# A nanobody against a Tannerella ATP synthase delta/epsilon domain

## The starting design and its pose

The target is the ATP synthase F1 complex delta/epsilon subunit N-terminal domain-containing protein from Tannerella, possibly just one domain of it. The binder is a 122-residue nanobody, numbered sequentially rather than by an antibody scheme.

Target sequence: MLKIRMISPSGIVYQGECSRIVFPGEVGRFEVLPKHAPIISSLVEGEIECYVASGGEARRIAIRSGFVEVKADRITACVEI

Starting nanobody: QVQLVESGGGSVQPGGSLRLSCVVSGYYDSIFLMGWFRQVPGKGLEWVSGIFRETGNTYYADSVKGRFTISQDNAKNTVYLQMNSLKPEDTAMYYCAALAPDDETGNDKLYWGKGTQVTVSS

Here is the predicted structure of the unmutated complex.
Amino acid sequence: MLKIRMISPSGIVYQGECSRIVFPGEVGRFEVLPKHAPIISSLVEGEIECYVASGGEARRIAIRSGFVEVKADRITACVEI
Amino acid sequence: QVQLVESGGGSVQPGGSLRLSCVVSGYYDSIFLMGWFRQVPGKGLEWVSGIFRETGNTYYADSVKGRFTISQDNAKNTVYLQMNSLKPEDTAMYYCAALAPDDETGNDKLYWGKGTQVTVSS
């Protein structure tokens, strides 16, 4: 499971675990699964899709911009909504 | 338990420089993200810069990239924001923020300072 902390200037937007998560990156949407290689990316306007259970409904968070760091199955995203 | 105190704000002419400091008291080692926000008059809060303490990776808003540098001095429990080539658009109240666990609940909590004013004008 991925551990995610998503924060904004207004506070914590989401904190929990996901089986997979999709980010709107500068060069396109990209998916993060457990054991993903380390990545740092800027985020553009779009939706972050966080899937808690495999095959379940996504939690969708609309953002205007942001930044994400993925390392060792931990994800910290700083977003503007 | 975590308290943040900003300093270093002031008035400066366009093109000038200021260095903001954010001194942390309490559980400095438990902080995993430190950052700076600003409140521009007539607009909402915006993220300016952040530093991920475990990795040392930094993030900057596009509007400040190349002009501002965030850094940390762990011996002094302090995070800095070096602001160069200041523009009138940078005029705002600047707040230091820290993301850390709440020691009573264990849930992550965003801690805020009181702010320091930066004014860039002729």

The nanobody lies across the target's strands and a neighboring loop. Its CDR2 covers target Ile40, Phe67, Glu69, Lys71 and Thr76, while CDR1 and CDR3 meet target Arg5 and Ile7, with CDR3 also reaching Gln15. Framework residues Phe37 and Trp47 extend the interface over target Ser8, Pro9 and Cys78.

Nothing here is measured in a lab: the structures are predicted, and each effect is judged from the predicted interface. Every variant is built on and compared with the reference, the best design up to that point.

## CDR2 and the strand carrying target Glu69

With F52A, computed binding goes down. Binder Phe52 rests against target Phe67, Glu69 and Thr76, whereas the alanine variant has no reliable pose. A methyl group probably leaves bare much of the surface that the ring covers. The starting design remains the reference.

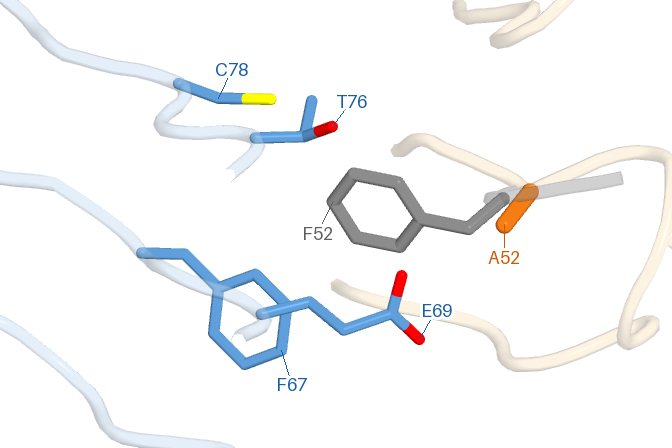
F52A on the earlier pose near target Phe67, Glu69, Thr76 and Cys78, with the old side chain gray, the new one orange and target residues blue. These views use one predicted model apiece and draw its polar contacts as dashes; only those that persist from model to model count as bonds in the text.

T55N makes a poorer predicted binder and is dropped. Binder Thr55 hydrogen bonds to target Glu69 and also touches Lys71. Asparagine can donate a hydrogen bond too, but its longer amide may not fit here. The model cannot place this variant confidently, so that remains an inference.

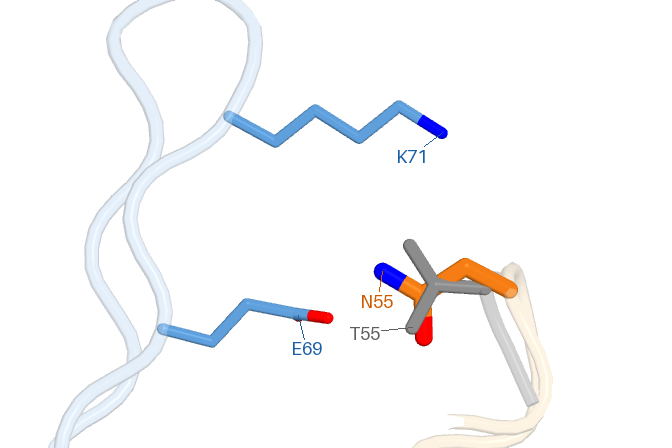
T55N on the earlier pose, beside target Glu69 and Lys71.

Swapping F52R, N57K and Y59E together weakens the modelled interaction. In the reference, binder Phe52 and Tyr59 both contact target Phe67, and binder Asn57 touches target Ile40 while hydrogen bonding to Glu69. Three charges on this largely nonpolar patch may be costly to bury, but the pose is uncertain and no single swap can be blamed. None is kept.

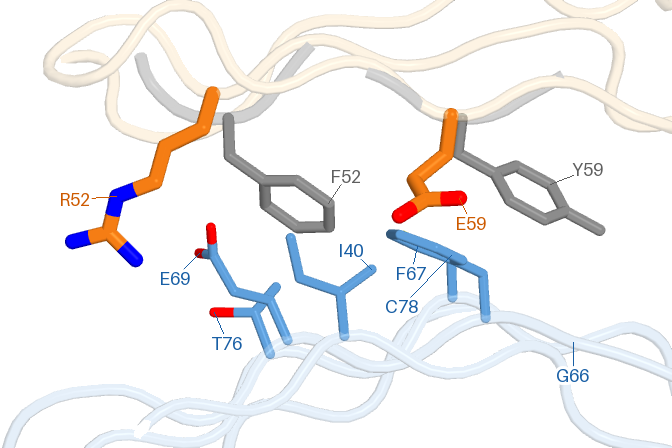
F52R and Y59E on the earlier pose, around target Ile40, Phe67, Glu69 and Cys78.

The pair F32H and T55S is predicted to bind more tightly. Binder His32 keeps the phenylalanine's contact with target Arg5 and adds a hydrogen bond to it. Binder Ser55 retains the bond to target Glu69 but, lacking threonine's methyl, no longer leans on Glu69 and Lys71. Elsewhere, a backbone hydrogen bond links binder Trp47 and target Glu80, while binder Asp62 comes near the like-charged target Glu26. The credit cannot be divided, and both swaps enter the reference.

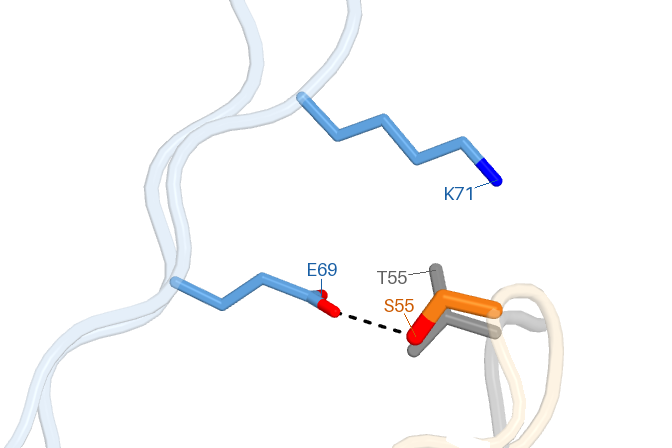
T55S next to target Glu69 and Lys71.

Y59N is less likely to bind, by the model. The ring of binder Tyr59 lies against target Phe67, and a small polar amide is probably a poor substitute for that aromatic surface. No dependable pose emerges, and tyrosine stays.

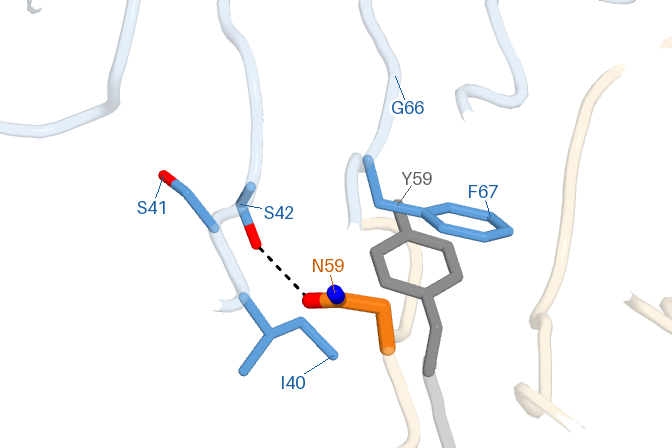
Y59N among target Ile40, Ser42, Gly66 and Phe67.

## CDR3 and the CDR2 aromatics

P101R lowers computed binding and is set aside. Binder Pro101 has no consistent contact with the target, and the arginine variant's placement is uncertain, so contacts do not explain the result. Proline restricts the backbone and may help hold CDR3 in shape.

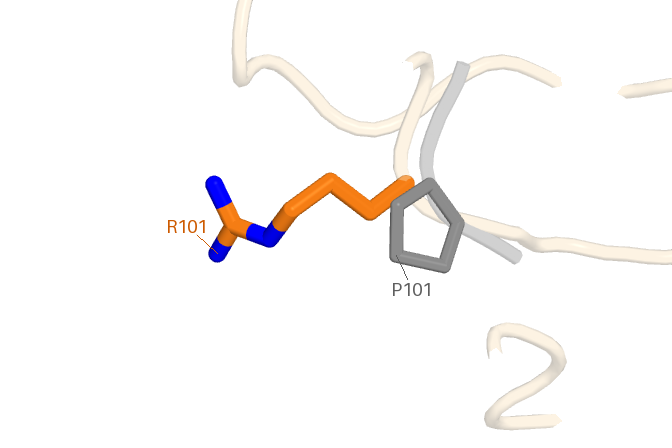
P101R, with no target residue close enough to be drawn.

For F52R with Y59S, the modelled interaction gets much weaker. Both binder rings that meet target Phe67 are gone, one replaced by a charge and the other by a small polar group, and the model finds no settled pose. The loss fits the earlier single swaps at these positions. The reference is unchanged.

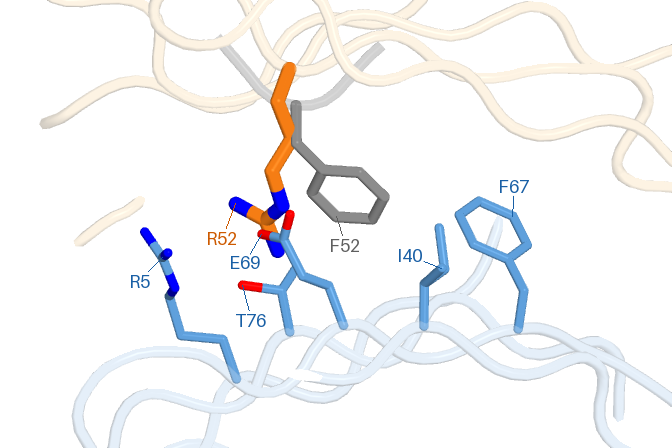
F52R on the earlier pose, near target Ile40, Phe67, Glu69 and Thr76.

N57K plus D108M is predicted to bind more weakly. Binder Asp108 forms a salt bridge with target Arg5 and a hydrogen bond with Gln15, and methionine can supply neither the charge nor a comparable acceptor. Lysine also replaces binder Asn57 beside target Ile40 and Glu69. With no trustworthy pose, either swap could be responsible, and both are discarded.

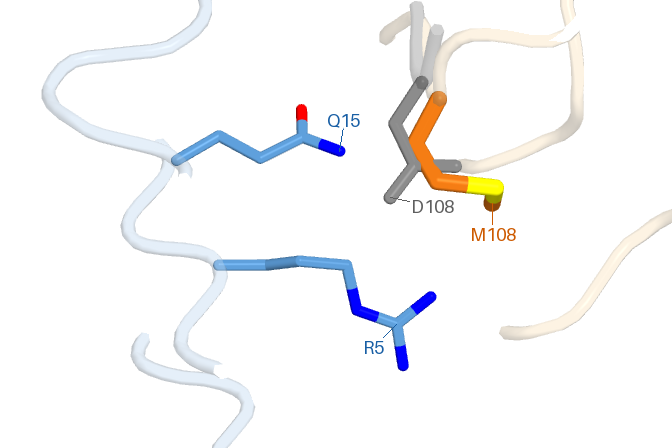
D108M on the earlier pose, beside target Arg5 and Gln15.

Computed binding falls sharply with F52V and Y59L. These swaps keep the binder side chains facing target Phe67 nonpolar, yet the variant cannot be placed reliably. Hydrophobicity alone therefore seems insufficient, and the size or flatness of at least one ring probably matters. Neither swap is retained.

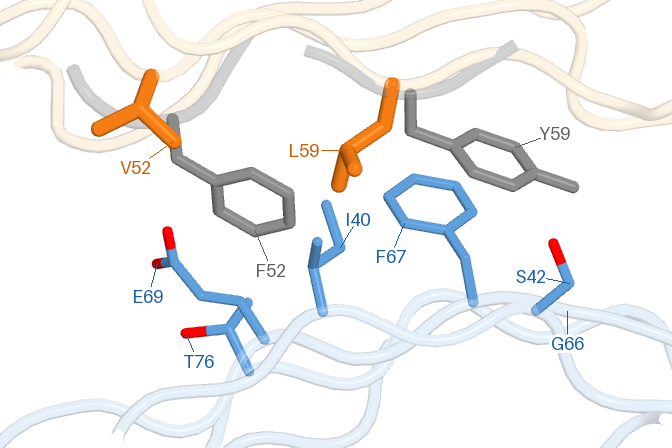
F52V and Y59L on the earlier pose, around target Ile40, Phe67, Glu69 and Thr76.

## CDR1 and CDR3 around target Ile7

L33F gives a better predicted binder. In the reference, binder Leu33 only grazes target Ile7 and Cys78. Phenylalanine sits against both and reaches target Phe67, while binder Phe52 gains contact with target Ile40. The larger ring appears to fill spare room over a nonpolar surface, and this variant becomes the reference.

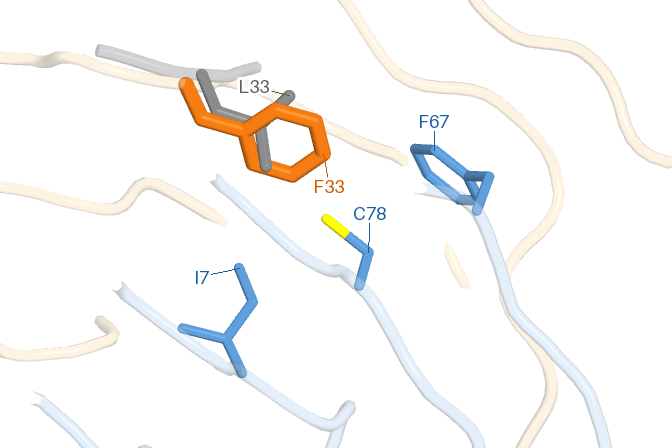
L33F facing target Ile7, Phe67 and Cys78.

Together, L99F and P101R make the design far less likely to bind, by the model. Binder Leu99 fits against target Arg5 and Ile7, while binder Pro101 still has no regular partner. The new pose is uncertain. A ring at 99 may crowd the site, but P101R is unfavorable by itself, so the effect of L99F is unresolved. Both are dropped.

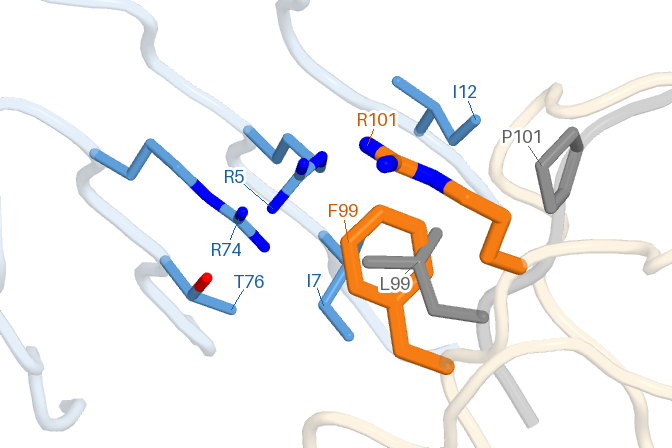
L99F and P101R, with target Arg5, Ile7, Ile12, Arg74 and Thr76.

## CDR2 from target Phe67 to Arg74

With Y59F, the modelled interaction gets stronger. Binder Tyr59 touches target Ser42 and Phe67, whereas phenylalanine keeps Phe67 and trades Ser42 for Cys78. Binder Phe52 also reaches target Cys78, and binder Leu99 meets target Ile12. Binder Phe33 loses target Phe67 and binder Trp47 loses target Ser8, but an unfavorable approach of binder Glu46 to target Glu80 disappears too. Removing the hydroxyl plausibly lets the ring settle into nonpolar surroundings. Phe59 joins the reference.

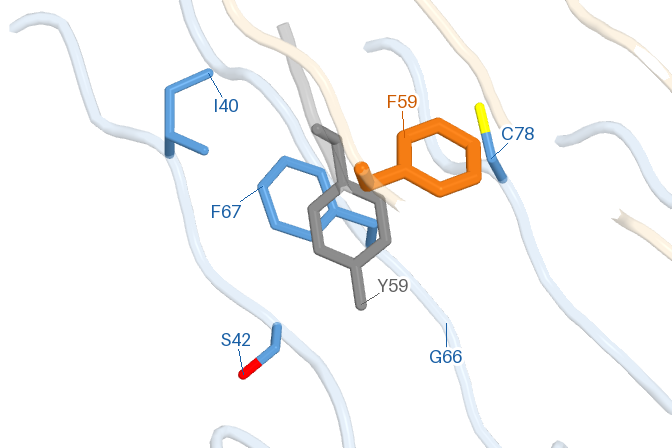
Y59F near target Ile40, Ser42, Phe67 and Cys78.

The combination E54D, S55A and N57V raises computed binding. Binder Asp54 preserves the glutamate's salt bridges to target Lys71 and Arg74 with a shorter side chain. Binder Ala55 only brushes target Ile40 and Glu69, binder Val57 lies against Ile40, and binder Phe52 gains target Val68. Positions 55 and 57 both give up their hydrogen bonds to target Glu69, so those bonds appear dispensable in this setting. All three swaps are carried forward, with their separate contributions unknown.

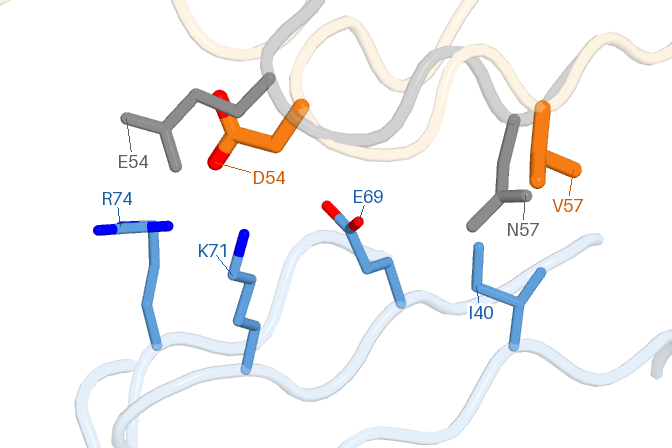
E54D and N57V with target Ile40, Glu69, Lys71 and Arg74.

A55S, which restores the serine, is predicted to bind more weakly. The hydrogen bond to target Glu69 returns, and binder Trp47 regains target Ser8. However, binder Phe52 loses target Ile40, and binder Asp54 loses its salt bridge to target Lys71. The added bond seems to shift the loop at the expense of more useful contacts, so Ala55 stays.

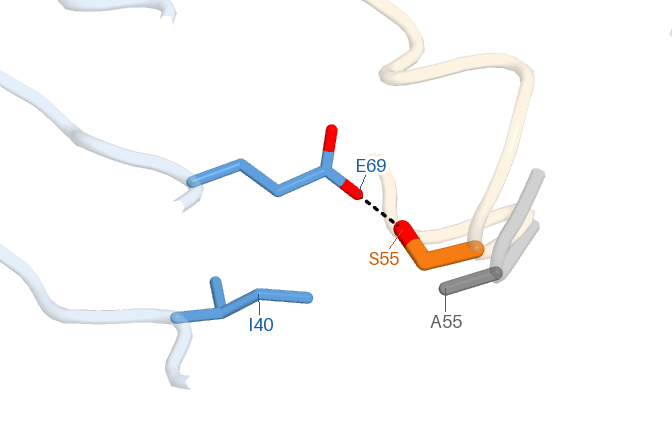
A55S beside target Ile40 and Glu69.

F59Y, A100V and P101R yield a much poorer predicted binder. Binder Phe59 contacts target Phe67 and Cys78, while binder Ala100 and Pro101 make no lasting target contact. The variant has no reliable pose to compare, and although it includes the unfavorable P101R, it cannot separate the three effects. The reference holds.

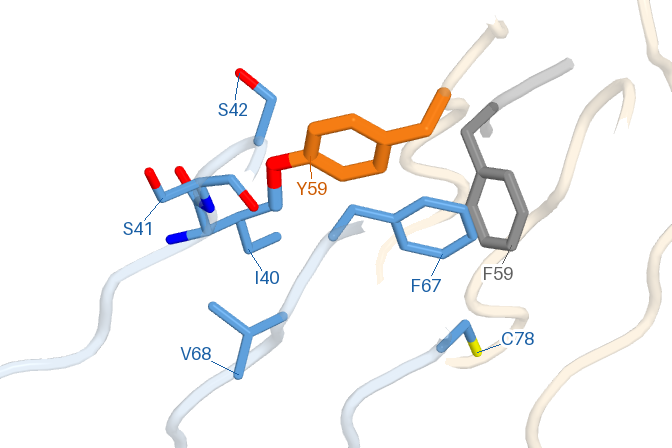
F59Y among target Ile40, Ser42, Phe67, Val68 and Cys78.

F59Y alone sends computed binding steeply down. Binder Tyr59 keeps target Phe67 but loses Cys78, and binder Phe52 loses target Val68 and Cys78. Binder Phe33 exchanges target Thr76 for Phe67, and binder Trp112 picks up target Pro9. One hydroxyl apparently disturbs the whole aromatic cluster, so this swap could account for the previous variant's drop without help from the others. Phenylalanine is kept.

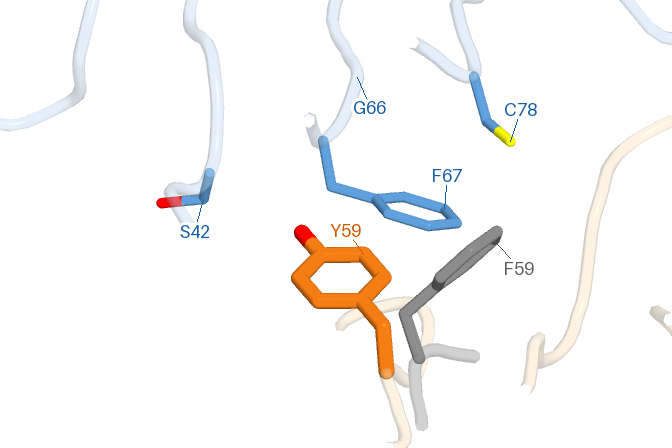
F59Y near target Ser42, Gly66, Phe67 and Cys78.

## The interface near target Arg5 and Arg74

With D54Y, D108R and L110V, the design is predicted to bind far more weakly. Tyrosine removes binder Asp54's salt bridges to target Lys71 and Arg74. Arginine replaces binder Asp108, the partner of target Arg5 and Gln15, with a charge likely to repel Arg5. Valine shortens binder Leu110, which covers target Ile7 and Gly11. Any of these could contribute, the pose is uncertain, and none is adopted.

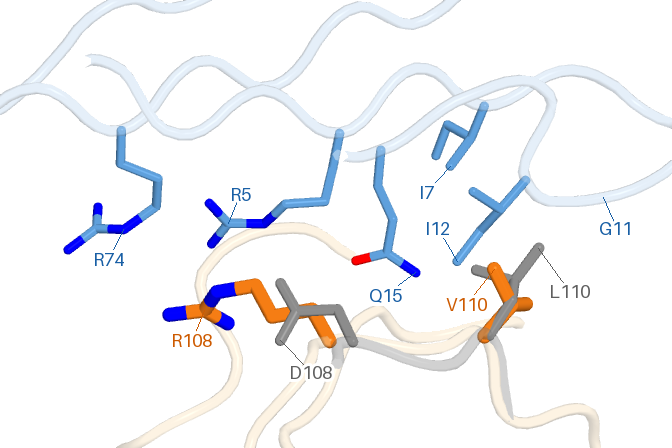
D108R and L110V on the earlier pose, near target Arg5, Ile7, Gly11 and Gln15.

## What this target wants from a binder

The best design carries F32H, L33F, E54D, T55A, N57V and Y59F. It is a far better predicted binder than the start, and its interface is modelled with confidence.

Final nanobody: QVQLVESGGGSVQPGGSLRLSCVVSGYYDSIHFMGWFRQVPGKGLEWVSGIFRDAGVTFYADSVKGRFTISQDNAKNTVYLQMNSLKPEDTAMYYCAALAPDDETGNDKLYWGKGTQVTVSS

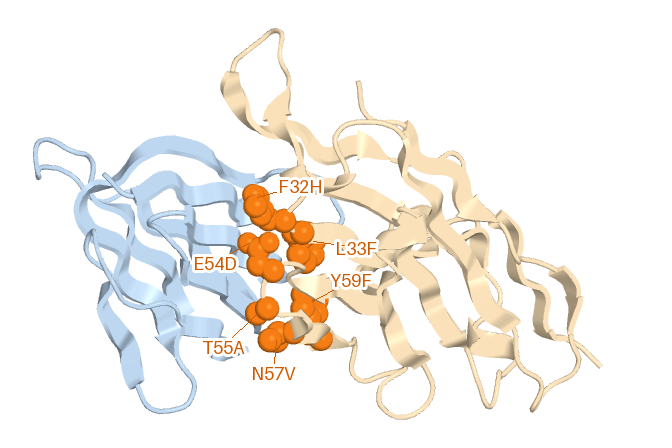
The final complex, with the target pale blue, the binder pale orange and side chains that differ from the start as orange spheres.

The predictions favor an aromatic center, with binder Phe33, Phe52 and Phe59 gathered around target Cys78 and together covering Ile7, Ile40, Phe67 and Thr76. Single swaps support a ring at each position, and one without a hydroxyl at 59. Beside them, the model prefers alanine to serine at binder position 55. Binder Val57 against target Ile40 and binder His32, now against target Arg74, are compatible choices, though each arrives only with other swaps.

Around this center, the favored design sets acids against basic residues: binder Asp54 with target Lys71 and Arg74, and binder Asp108 with target Arg5. Binder Leu99 and Leu110 cover the target's Arg5 to Ile12 stretch, and framework Phe37, Leu45 and Trp47 surround target Pro9. These roles rest on modelled contacts and combined swaps at most.

The predictions argue against small or polar replacements for the CDR2 rings, arginine in place of binder Pro101, and combinations that remove the acidic partners. They also caution against adding a hydrogen bond to target Glu69 when it costs nearby packing and a salt bridge.